This case concerns a nanobody, a single-domain antibody fragment, set against a bacterial nucleotidyltransferase domain, a member of an enzyme family that transfers nucleotide groups. Every structure here is a computed model, and every gain, loss or tie is likewise a computational estimate, not a measurement. Residues are numbered straight along each chain as shown, not by an antibody numbering scheme.

Target sequence: MEAEDPAELIEKIRQCCSREQAILAAYIFGSGAAGRMRATSDVDVAVWVAPEHEDDFPFLAFAADLDRECRRTVDLVLLNRAGELLKYQVRRHGRLIFERDPRRRRQFEVSSRKRFEDFLYLHKRYMRKVL
Starting nanobody: QVQLQESGGGLVQAGGSLRLSCAASGGTFSPGTMGWFRQAPGKEREFVAASLRILESIYYADSVRGRFTISRDNAKNTVYLEMNSLKPEDTAVYYCAASERDSVRGYREDAYDFWGQGTQVTVSS

Co-folded model of the target and the binder:
């Protein structure tokens, strides 16, 4: 198969996430979220882990697991440690593909939205030039 | 062309601290992603930490999380690595790297366009 089925790729990512109990939600974003994927395209995945596991989540090991299982480069973001602009981009342009705790995920997203509004207020001129 | 110069390496006893610096010069503006990699004798170069400029994300290798802190001074085009609770296993040549634009791939070597010459860090028993 020259091009991989997007649904099959998403299922592999979901399976990897399900094996990591600390992961409460995952999103795809970038070209993968837009539904345009080539066999050689990188995939961007963002995970949100339980805050109590933020400091001991094995980020590089999980990134390697994703690359191996998906048989391609999967670029991983830990949302717990991402800046507010990146969190916004994932919320706005990403697609939720895995969740373990919908209530906590929604609380995270609400909190992140409020922090982003504060970020925009403080960086108004800069954000107009970037956004 | 951007040029990177590391400084701050040296010899330190286990449990000690060091602060590495890396200044970018030769460009007309600040680099996007800046990061640190290290290579111990006989081993492959490995990721240590990265800081994205615009996206403000920070990445750490699993082995250094909680002990190392990356920071940057965009006015000076400089990235820092504060290394605490150093272990003999941290002994390596530390390389600064930079990319032209931010990259969520900042923990991967191929995300970087420019590399420094490296600075030796040696942590003794």
């Amino acid at each position: 198969m020259e091009a991989e089925d997007p649904a099959e790729l998403i299922e592999k990512i979901r399976q990897c996430c399900s094996r990591e109990q600390a992961i409460l939600a995952a999103y795809i974003f970038g070209s993968g979220a837009a539904g345009r994927m080539r066999a050689t395209s990188d995939v961007d995945v963002a995970v949100w882990v339980a805050p109590e596991h933020e400091d001991d989540f094995p980020f590089l090991a999980f990134a390697a697991d994703l690359d191996r299982e998906c048989r391609r480069t999967v670029d991983l973001v830990l949302l717990n440690r991402a800046g507010e602009l990146l969190k916004y981009q994932v919320r706005r342009h990403g697609r939720l593909i895995f969740e373990r705790d919908p209530r906590r995920r929604r609380q995270f997203e609400v909190s992140s939205r409020k922090r982003f509004e504060d970020f925009l207020y403080l960086h108004k001129r800069y954000m107009r030039k970037v956004l | 062309q951007v040029q990177l110069q590391e400084s701050g390496g040296g010899l330190v006893q286990a449990g000690g601290s060091l602060r590495l610096s890396c200044a970018a010069s030769g460009g007309t503006f600040s680099p996007g992603t800046m990061g640190w990699f290290r290579q111990a004798p006989g081993k492959e170069r490995e990721f240590v930490a990265a800081s994205l400029r615009i996206l403000e994300s920070i990445y750490y290798a699993d082995s250094v999380r909680g002990r190392f802190t990356i920071s940057r001074d965009n006015a000076k085009n400089t990235v820092y690595l504060e290394m605490n609770s150093l272990k003999p296993e941290d002994t390596a040549v530390y390389y600064c790297a930079a990319s032209e634009r931010d990259s969520v791939r900042g923990y991967r070597e191929d995300a970087y366009d420019f590399w420094g010459q490296g600075t030796q860090v040696t942590v003794s028993s």

The starting design sits across a surface of mixed character. Part of it is greasy, built from the target's F59, L60 and A63 on one helix, L85 and L86 on another, and L76 and V77 on a strand. Close by are acidic residues, the target's D55, D67 and D75. The nanobody meets this surface with its second and third binding loops and a few framework residues. In the second loop, I54 rests against the target's Y126, L55 against L85 and L86, and Y59 against F59. In the third loop, V104 covers V77 and L86, R105 pairs with D75, Y107 lies among F59, L60, A63 and L76, and R108 forms salt bridges with D67 and D75. From the framework, F47 touches L60, D62 hydrogen-bonds to the backbone of F59, L60 and A61, and R65 lies along D55.

The first step makes one change to the binder, S57A. S57 is in the second loop, near the target's R81, A82, G83 and L86 but making only slight contact with them. The predicted outcome for binding is no real change, and the parent stays as it was. In the model A57 settles against the target's A82, while V104 loses its touch on L86. Probably the small gain and the small loss offset each other.

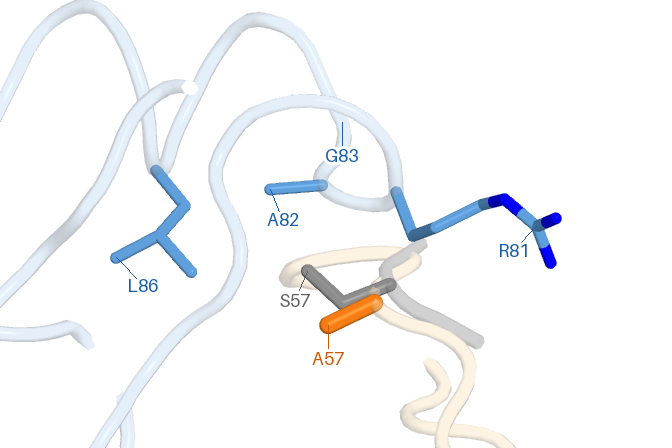
S57A in close-up, with the old side chain in gray, the new one in orange and the target's R81, A82, G83 and L86 in blue. Here and below, any dashes link polar atoms that lie close in one sampled model; the description keeps to bonds found in a majority of the models.

The second step takes Y107M. In the parent, Y107 lies against the target's F59, L60, A63 and L76, and its side chain hydrogen-bonds to the backbone of L76. The mutant is classed, by prediction, as strongly affinity-reducing, so the parent stands. The model finds no placement for M107 that it can trust. Methionine is greasy enough for the patch, but it has neither an aromatic ring nor a hydroxyl, and the likely cost is the loss of both.

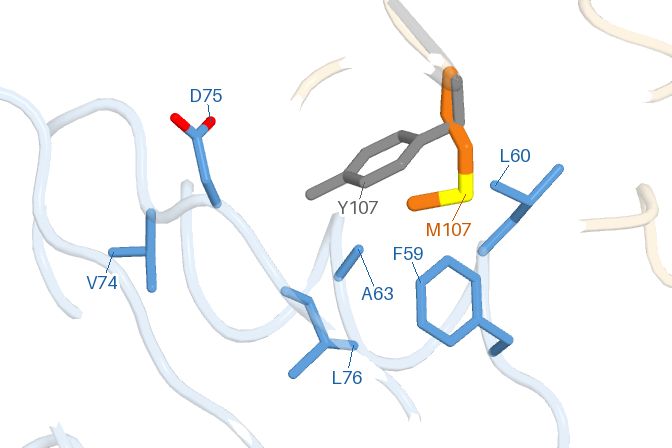
Y107M laid onto the parent's pose, beside the target's F59, L60, A63, V74, D75 and L76.

The third step joins three swaps, L55H/R105P/Y107F. L55 covers the target's L85 and L86, R105 pairs with D75, and Y107 holds the place just described. Between this variant and the parent, the computed advantage in binding goes to the parent, by a wide margin. None of the three new side chains is placed reliably. The set removes a greasy side chain, a positive charge and a hydroxyl together, which plausibly adds up to the loss, but the shares cannot be separated.

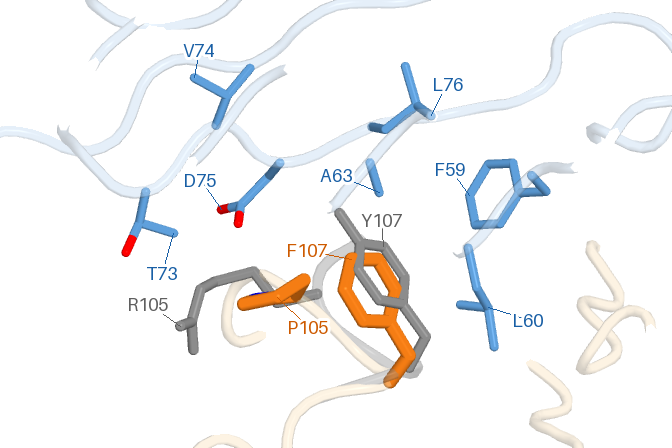
Y107F and R105P laid onto the parent's pose, beside the target's F59, L60, A63, T73, V74, D75 and L76.

The fourth step is L55V/Y107V/R108Y. L55 and Y107 have the contacts already given. R108 forms salt bridges with the target's D67 and D75, lies against T73, and hydrogen-bonds through its side chain to the backbone of V74. The variant will presumably bind far more weakly than the parent, which is kept. Again no dependable position emerges for the new residues. Tyrosine at 108 cannot supply the positive charge that faces two aspartates, a likely part of the trouble, though the other two swaps may matter as much.

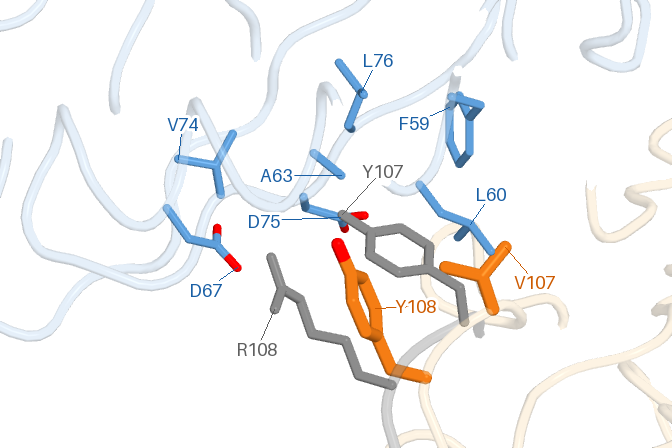
Y107V and R108Y in close-up, with the target's F59, L60, A63, D67, V74, D75 and L76.

The fifth step changes the binder at I54V/Y59Q/R108Y. I54 touches the target's Y126, Y59 rests on F59, and R108 holds its two aspartates. The predicted outcome for binding is a steep decline, and the parent remains. The model gives no trustworthy arrangement for V54, Q59 or Y108. Glutamine has no ring to set against the target's F59, and the charge at 108 is gone once more; either loss could contribute.

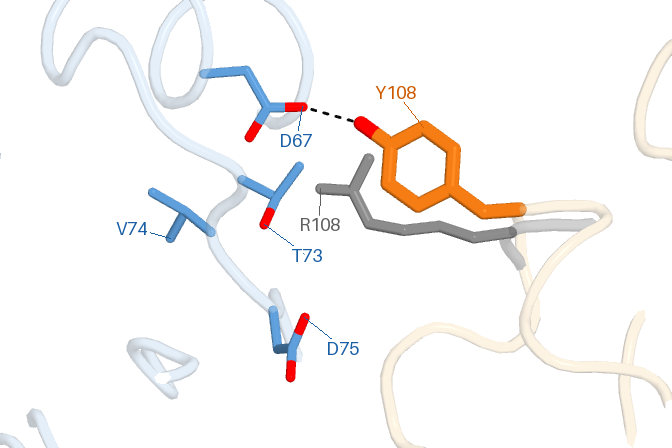
R108Y in close-up, with the target's D67, T73, V74 and D75.

The sixth step is S99H/V104L/E109R, all in the third loop. S99 and E109 have no lasting contact with the target, while V104 lies against V77 and L86. This mutant is classed, by prediction, as affinity-enhancing, and all three swaps pass into the new parent. L104 keeps V77 and exchanges L86 for the target's F29, while R65 in the framework gains contact with D56. H99 and R109 still touch nothing steadily. Leucine's greater greasy bulk may suit this pocket, but the swaps came together and the gain belongs to the set.

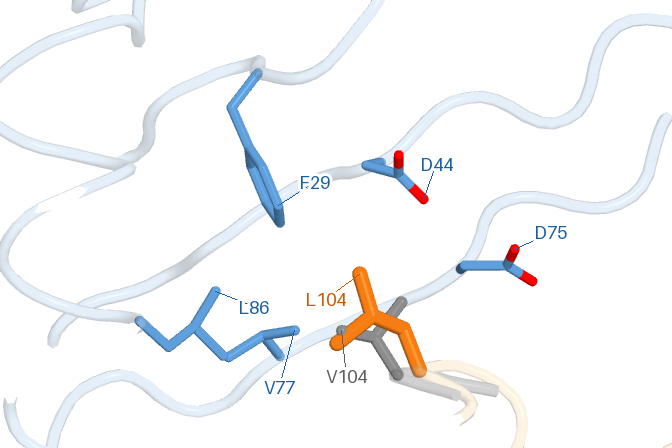
V104L in close-up, with the target's F29, D44, D75, V77 and L86.

The seventh step is Y59D/R105P/Y107I. Y59 rests on the target's F59 and R105 pairs with D75. Y107 keeps its greasy neighbors, and its side chain now hydrogen-bonds to the backbone of both V74 and L76. Comparing this variant with the parent, the computed advantage is heavily the parent's. No reliable placement is found for any of the new side chains. Two aromatic rings and a positive charge disappear at once, which probably leaves this surface poorly matched.

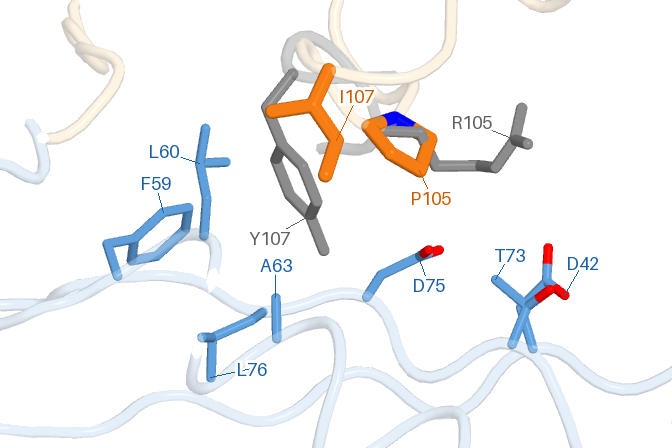
Y107I and R105P laid onto the parent's pose, beside the target's D42, F59, L60, A63, T73, D75 and L76.

The eighth step is G106A, in the third loop between R105 and Y107. G106 has no steady contact with the target. The variant will presumably bind more strongly than the parent, and A106 is carried forward. The contacts do not explain this: A106 touches nothing either, and the model even drops R65's contact with D56 and L104's with V77. Alanine is less flexible than glycine, so a steadier loop is one possible reason.

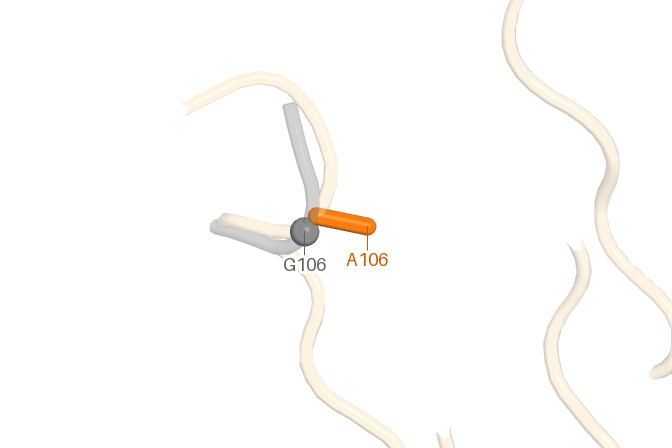
G106A in close-up, with no target residue near enough to be drawn.

The ninth step changes Y59D alone. Y59, at the end of the second loop, lies against the target's F59. The predicted outcome for binding is a severe decline, so the parent is unchanged. D59 has no position the model trusts. Here nothing else is altered, so the loss belongs to this swap: a small charged group probably makes a poor partner for the aromatic ring of the target's F59.

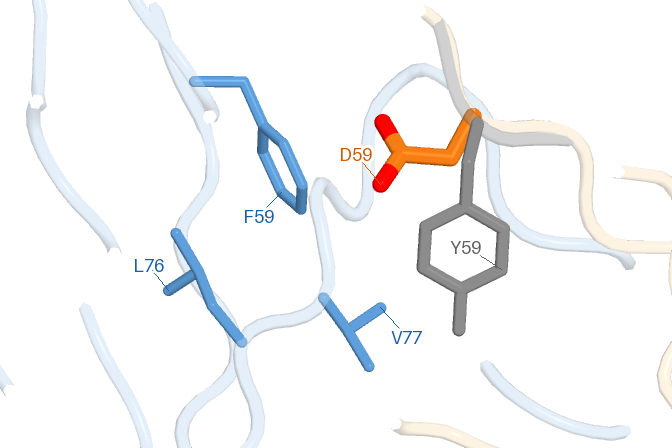
Y59D laid onto the parent's pose, beside the target's F59, L76 and V77.

The tenth step is I58S. I58 meets the target through its backbone, which hydrogen-bonds with the backbone of R81. The mutant is classed, by prediction, as affinity-neutral, and the parent is retained. S58 keeps the same backbone bond, while S57 moves against A82 and L104 regains V77. Since the bond does not depend on the side chain, the change from greasy to polar probably matters little here.

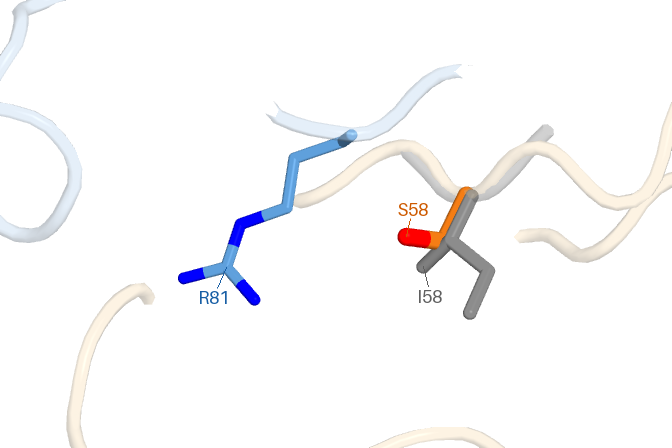
I58S in close-up, with the target's R81.

The eleventh step is Y107D. Y107 still lies among the target's F59, L60, A63 and L76, with side-chain hydrogen bonds to the backbone of V74 and L76. Of variant and parent, the parent holds a large computed advantage in binding. The model cannot place D107 with any assurance. Aspartate puts a negative charge into a mostly greasy site with the target's D75 nearby, an unfavorable setting on both counts.

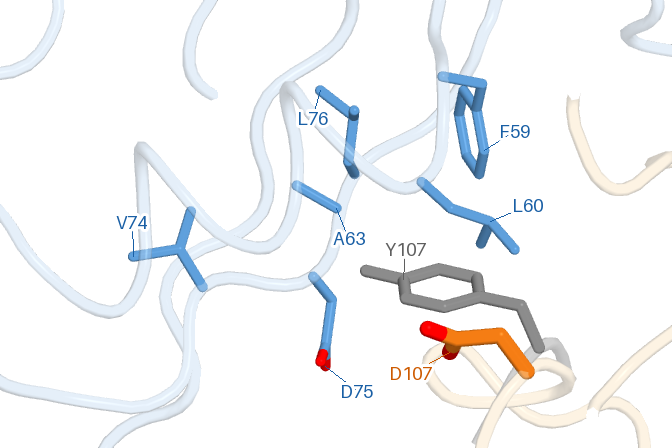
Y107D laid onto the parent's pose, beside the target's F59, L60, A63, V74, D75 and L76.

The twelfth step returns to position 59 with Y59S, again replacing the ring that rests on the target's F59. The variant will presumably bind much more weakly than the parent, which holds its place. S59 is not positioned reliably. Serine is small and uncharged, so charge alone cannot account for the losses at this position; the missing aromatic ring is the likelier common cause.

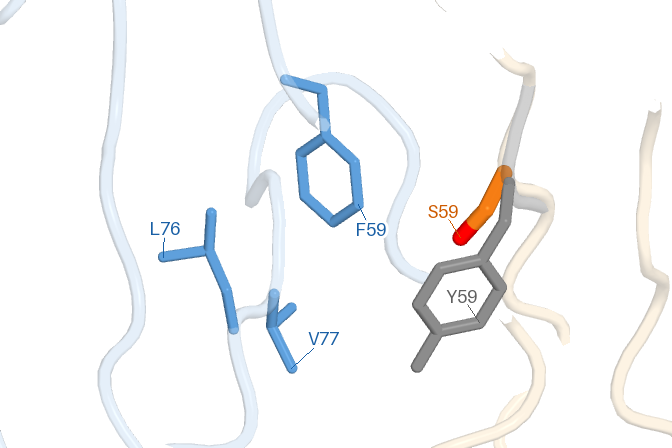
Y59S laid onto the parent's pose, beside the target's F59, L76 and V77.

The thirteenth step changes the binder at L55Y/L104F/R108P. L55 covers the target's L85 and L86, and its backbone hydrogen-bonds with that of G83. L104 touches F29, and R108 has its salt bridges to D67 and D75. The predicted outcome for binding is a marked decline, and the parent stays. None of the three replacements finds a credible place. Proline at 108 removes the charge facing the aspartates, which probably hurts, but the two added rings may also fit badly.

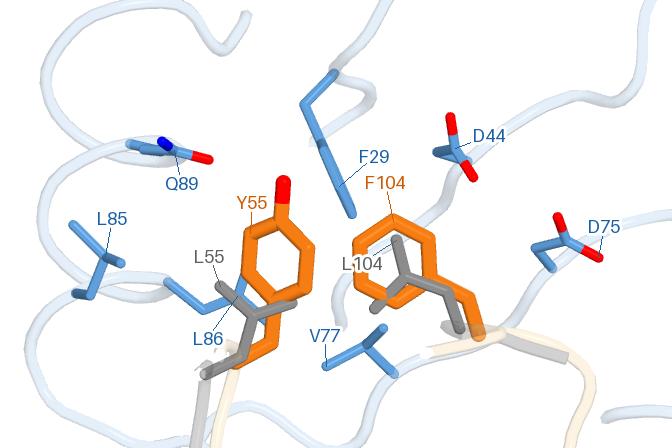
L104F and L55Y in close-up, with the target's F29, D44, D75, V77, L85, L86 and Q89.

The fourteenth step is L55P/I58L/Y59Q, all in the second loop. L55 has the contacts just listed, I58 has its backbone bond with the target's R81, and Y59 has its ring on F59. The mutant is classed, by prediction, as strongly affinity-reducing, and nothing is carried forward. The model offers no firm position for P55, L58 or Q59. Proline has no backbone NH to offer, and glutamine has no ring, so both are suspects.

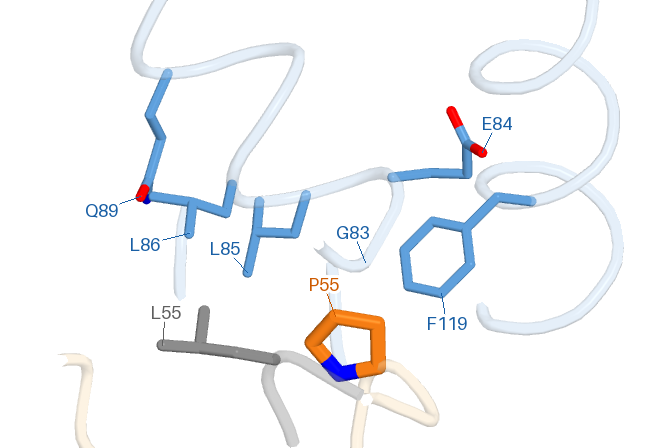
L55P in close-up, with the target's G83, E84, L85, L86, Q89 and F119.

The fifteenth step is S57A, tried now in a parent that already carries the third-loop changes. Here the S57 side chain hydrogen-bonds to the backbone of the target's G83. Weighing variant against parent, the computed advantage goes to the variant, and A57 joins the design. It settles against A82. Elsewhere Y59 reaches V77, and R65 gains contact with D56 and a side-chain hydrogen bond to its backbone, while D62 loses its touch on F59. The small greasy methyl group probably suits A82, and the wider gains suggest that the value of this swap depends on its surroundings.

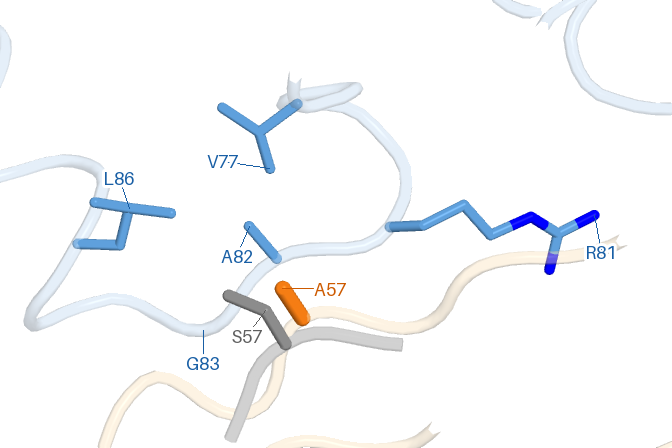
S57A in the later parent, with the target's V77, R81, A82, G83 and L86.

The sixteenth step is A57D, at the same position, where A57 lies against the target's A82. The variant will presumably bind far more weakly than the parent, and A57 stays. D57 is well placed in the model: it touches A82 and L86, and its side chain hydrogen-bonds to the backbone of G83. But the backbone bonds from L55 to G83 and from I58 to R81 disappear, as does Y59's contact with V77. A charged group beside alanine and leucine is probably unwelcome, and its one new bond does not make up for what goes.

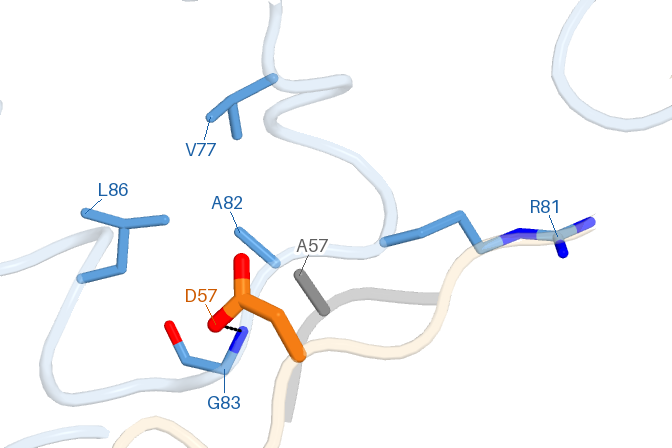
A57D in close-up, with the target's V77, R81, A82, G83 and L86.

The seventeenth step is L55E/L104Y/Y107W. L55 covers L85 and L86 and has its backbone bond with G83; L104 touches the target's F29, D44 and V77; Y107 has its greasy neighbors and its bonds to V74 and L76. The predicted outcome for binding is a heavy decline, so the parent is kept. The new residues do make contacts. E55 hydrogen-bonds to the backbone of L86, Y104 bonds to D44, and W107 keeps its bond to L76 but not the one to V74. Meanwhile F47 loses L60, Y59 loses F59, I58 loses its bond with R81, and R65 comes near the target's R81, which has the same charge. The bulkier rings probably disturb their neighbors, though no single swap can be blamed.

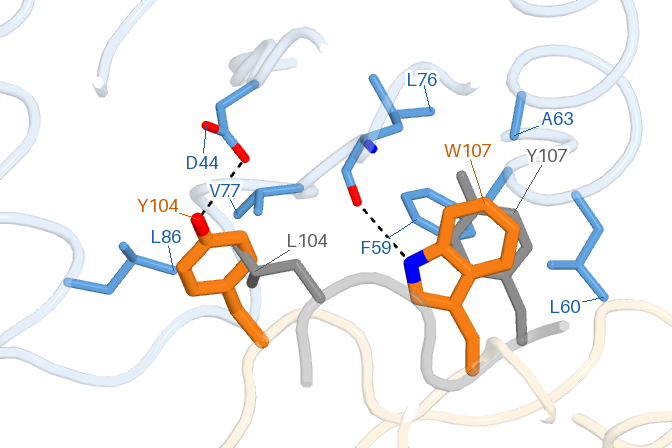
Y107W and L104Y in close-up, with the target's D44, F59, L60, A63, L76, V77 and L86.

The eighteenth step isolates L55E, with L55 in the same contacts as before. The mutant is classed, by prediction, as affinity-reducing, a plain loss but not a severe one, and the parent stands. E55 keeps the backbone bond with G83 and its contact with L86 but gives up L85. R65 loses its bonds to the backbone of D55 and D56 and lies near the target's R81. A negative charge is probably a poor exchange for a greasy side chain beside two leucines.

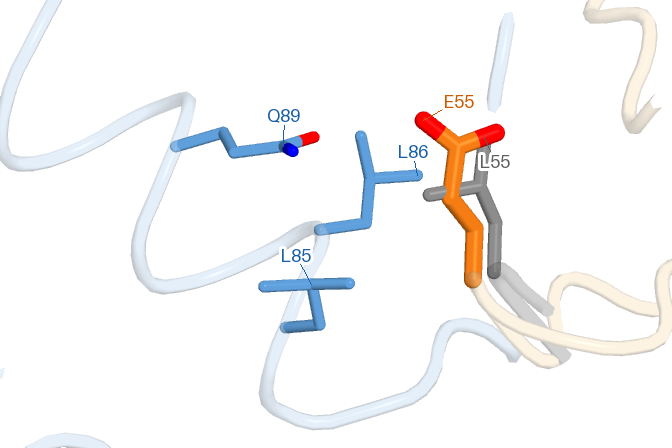
L55E in close-up, with the target's L85, L86 and Q89.

That was the last step. The best design overall is the parent left standing, which carries S99H, V104L, E109R, G106A and S57A, and it is predicted to bind far better than the starting nanobody.

Final nanobody: QVQLQESGGGLVQAGGSLRLSCAASGGTFSPGTMGWFRQAPGKEREFVAASLRILEAIYYADSVRGRFTISRDNAKNTVYLEMNSLKPEDTAVYYCAAHERDSLRAYRRDAYDFWGQGTQVTVSS

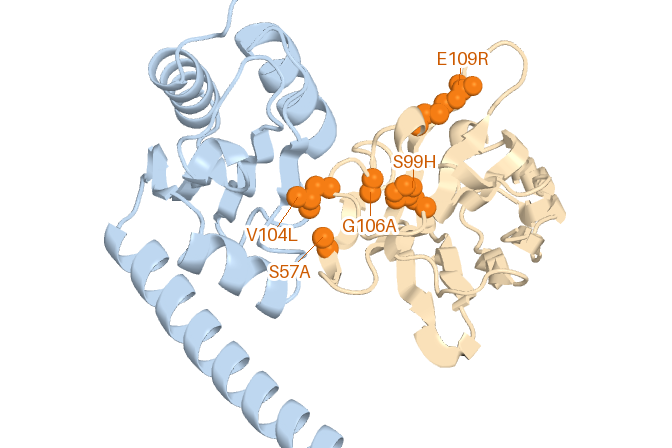
The whole final complex, with the target in pale blue, the binder in pale orange and the side chains that differ from the start as orange spheres.

What, then, does this target want from a binder? The predictions favor aromatic side chains at two places above all. Position 107 wants tyrosine, whose ring sits among the target's F59, L60, A63 and L76 while its side chain bonds to the backbone of V74 and L76. Methionine and aspartate each fail there alone, and phenylalanine, valine, isoleucine and tryptophan fail in company. Position 59 wants a ring against the target's F59; aspartate and serine each cost dearly.

Position 55 favors leucine against L85 and L86, and glutamate alone is a plain loss. Position 57 favors something small and uncharged: alanine is neutral in one setting and helpful in another, while aspartate is badly received. Position 58 tolerates serine, since its bond runs through the backbone. Leucine at 104 and alanine at 106 belong to the best design, but the first came with two other swaps and the second has no contact to explain it.

Arginine at 108, facing D67 and D75, looks important, since every variant without it falls far behind, though none tests it alone. The same doubt covers proline at 105. D62 and R65 hold the target's 55 to 61 stretch in the final model and were never changed, so keeping them is prudent, not proven. The predictions advise against placing negative charge at 55, 57, 59 or 107, and against giving up the rings at 59 and 107.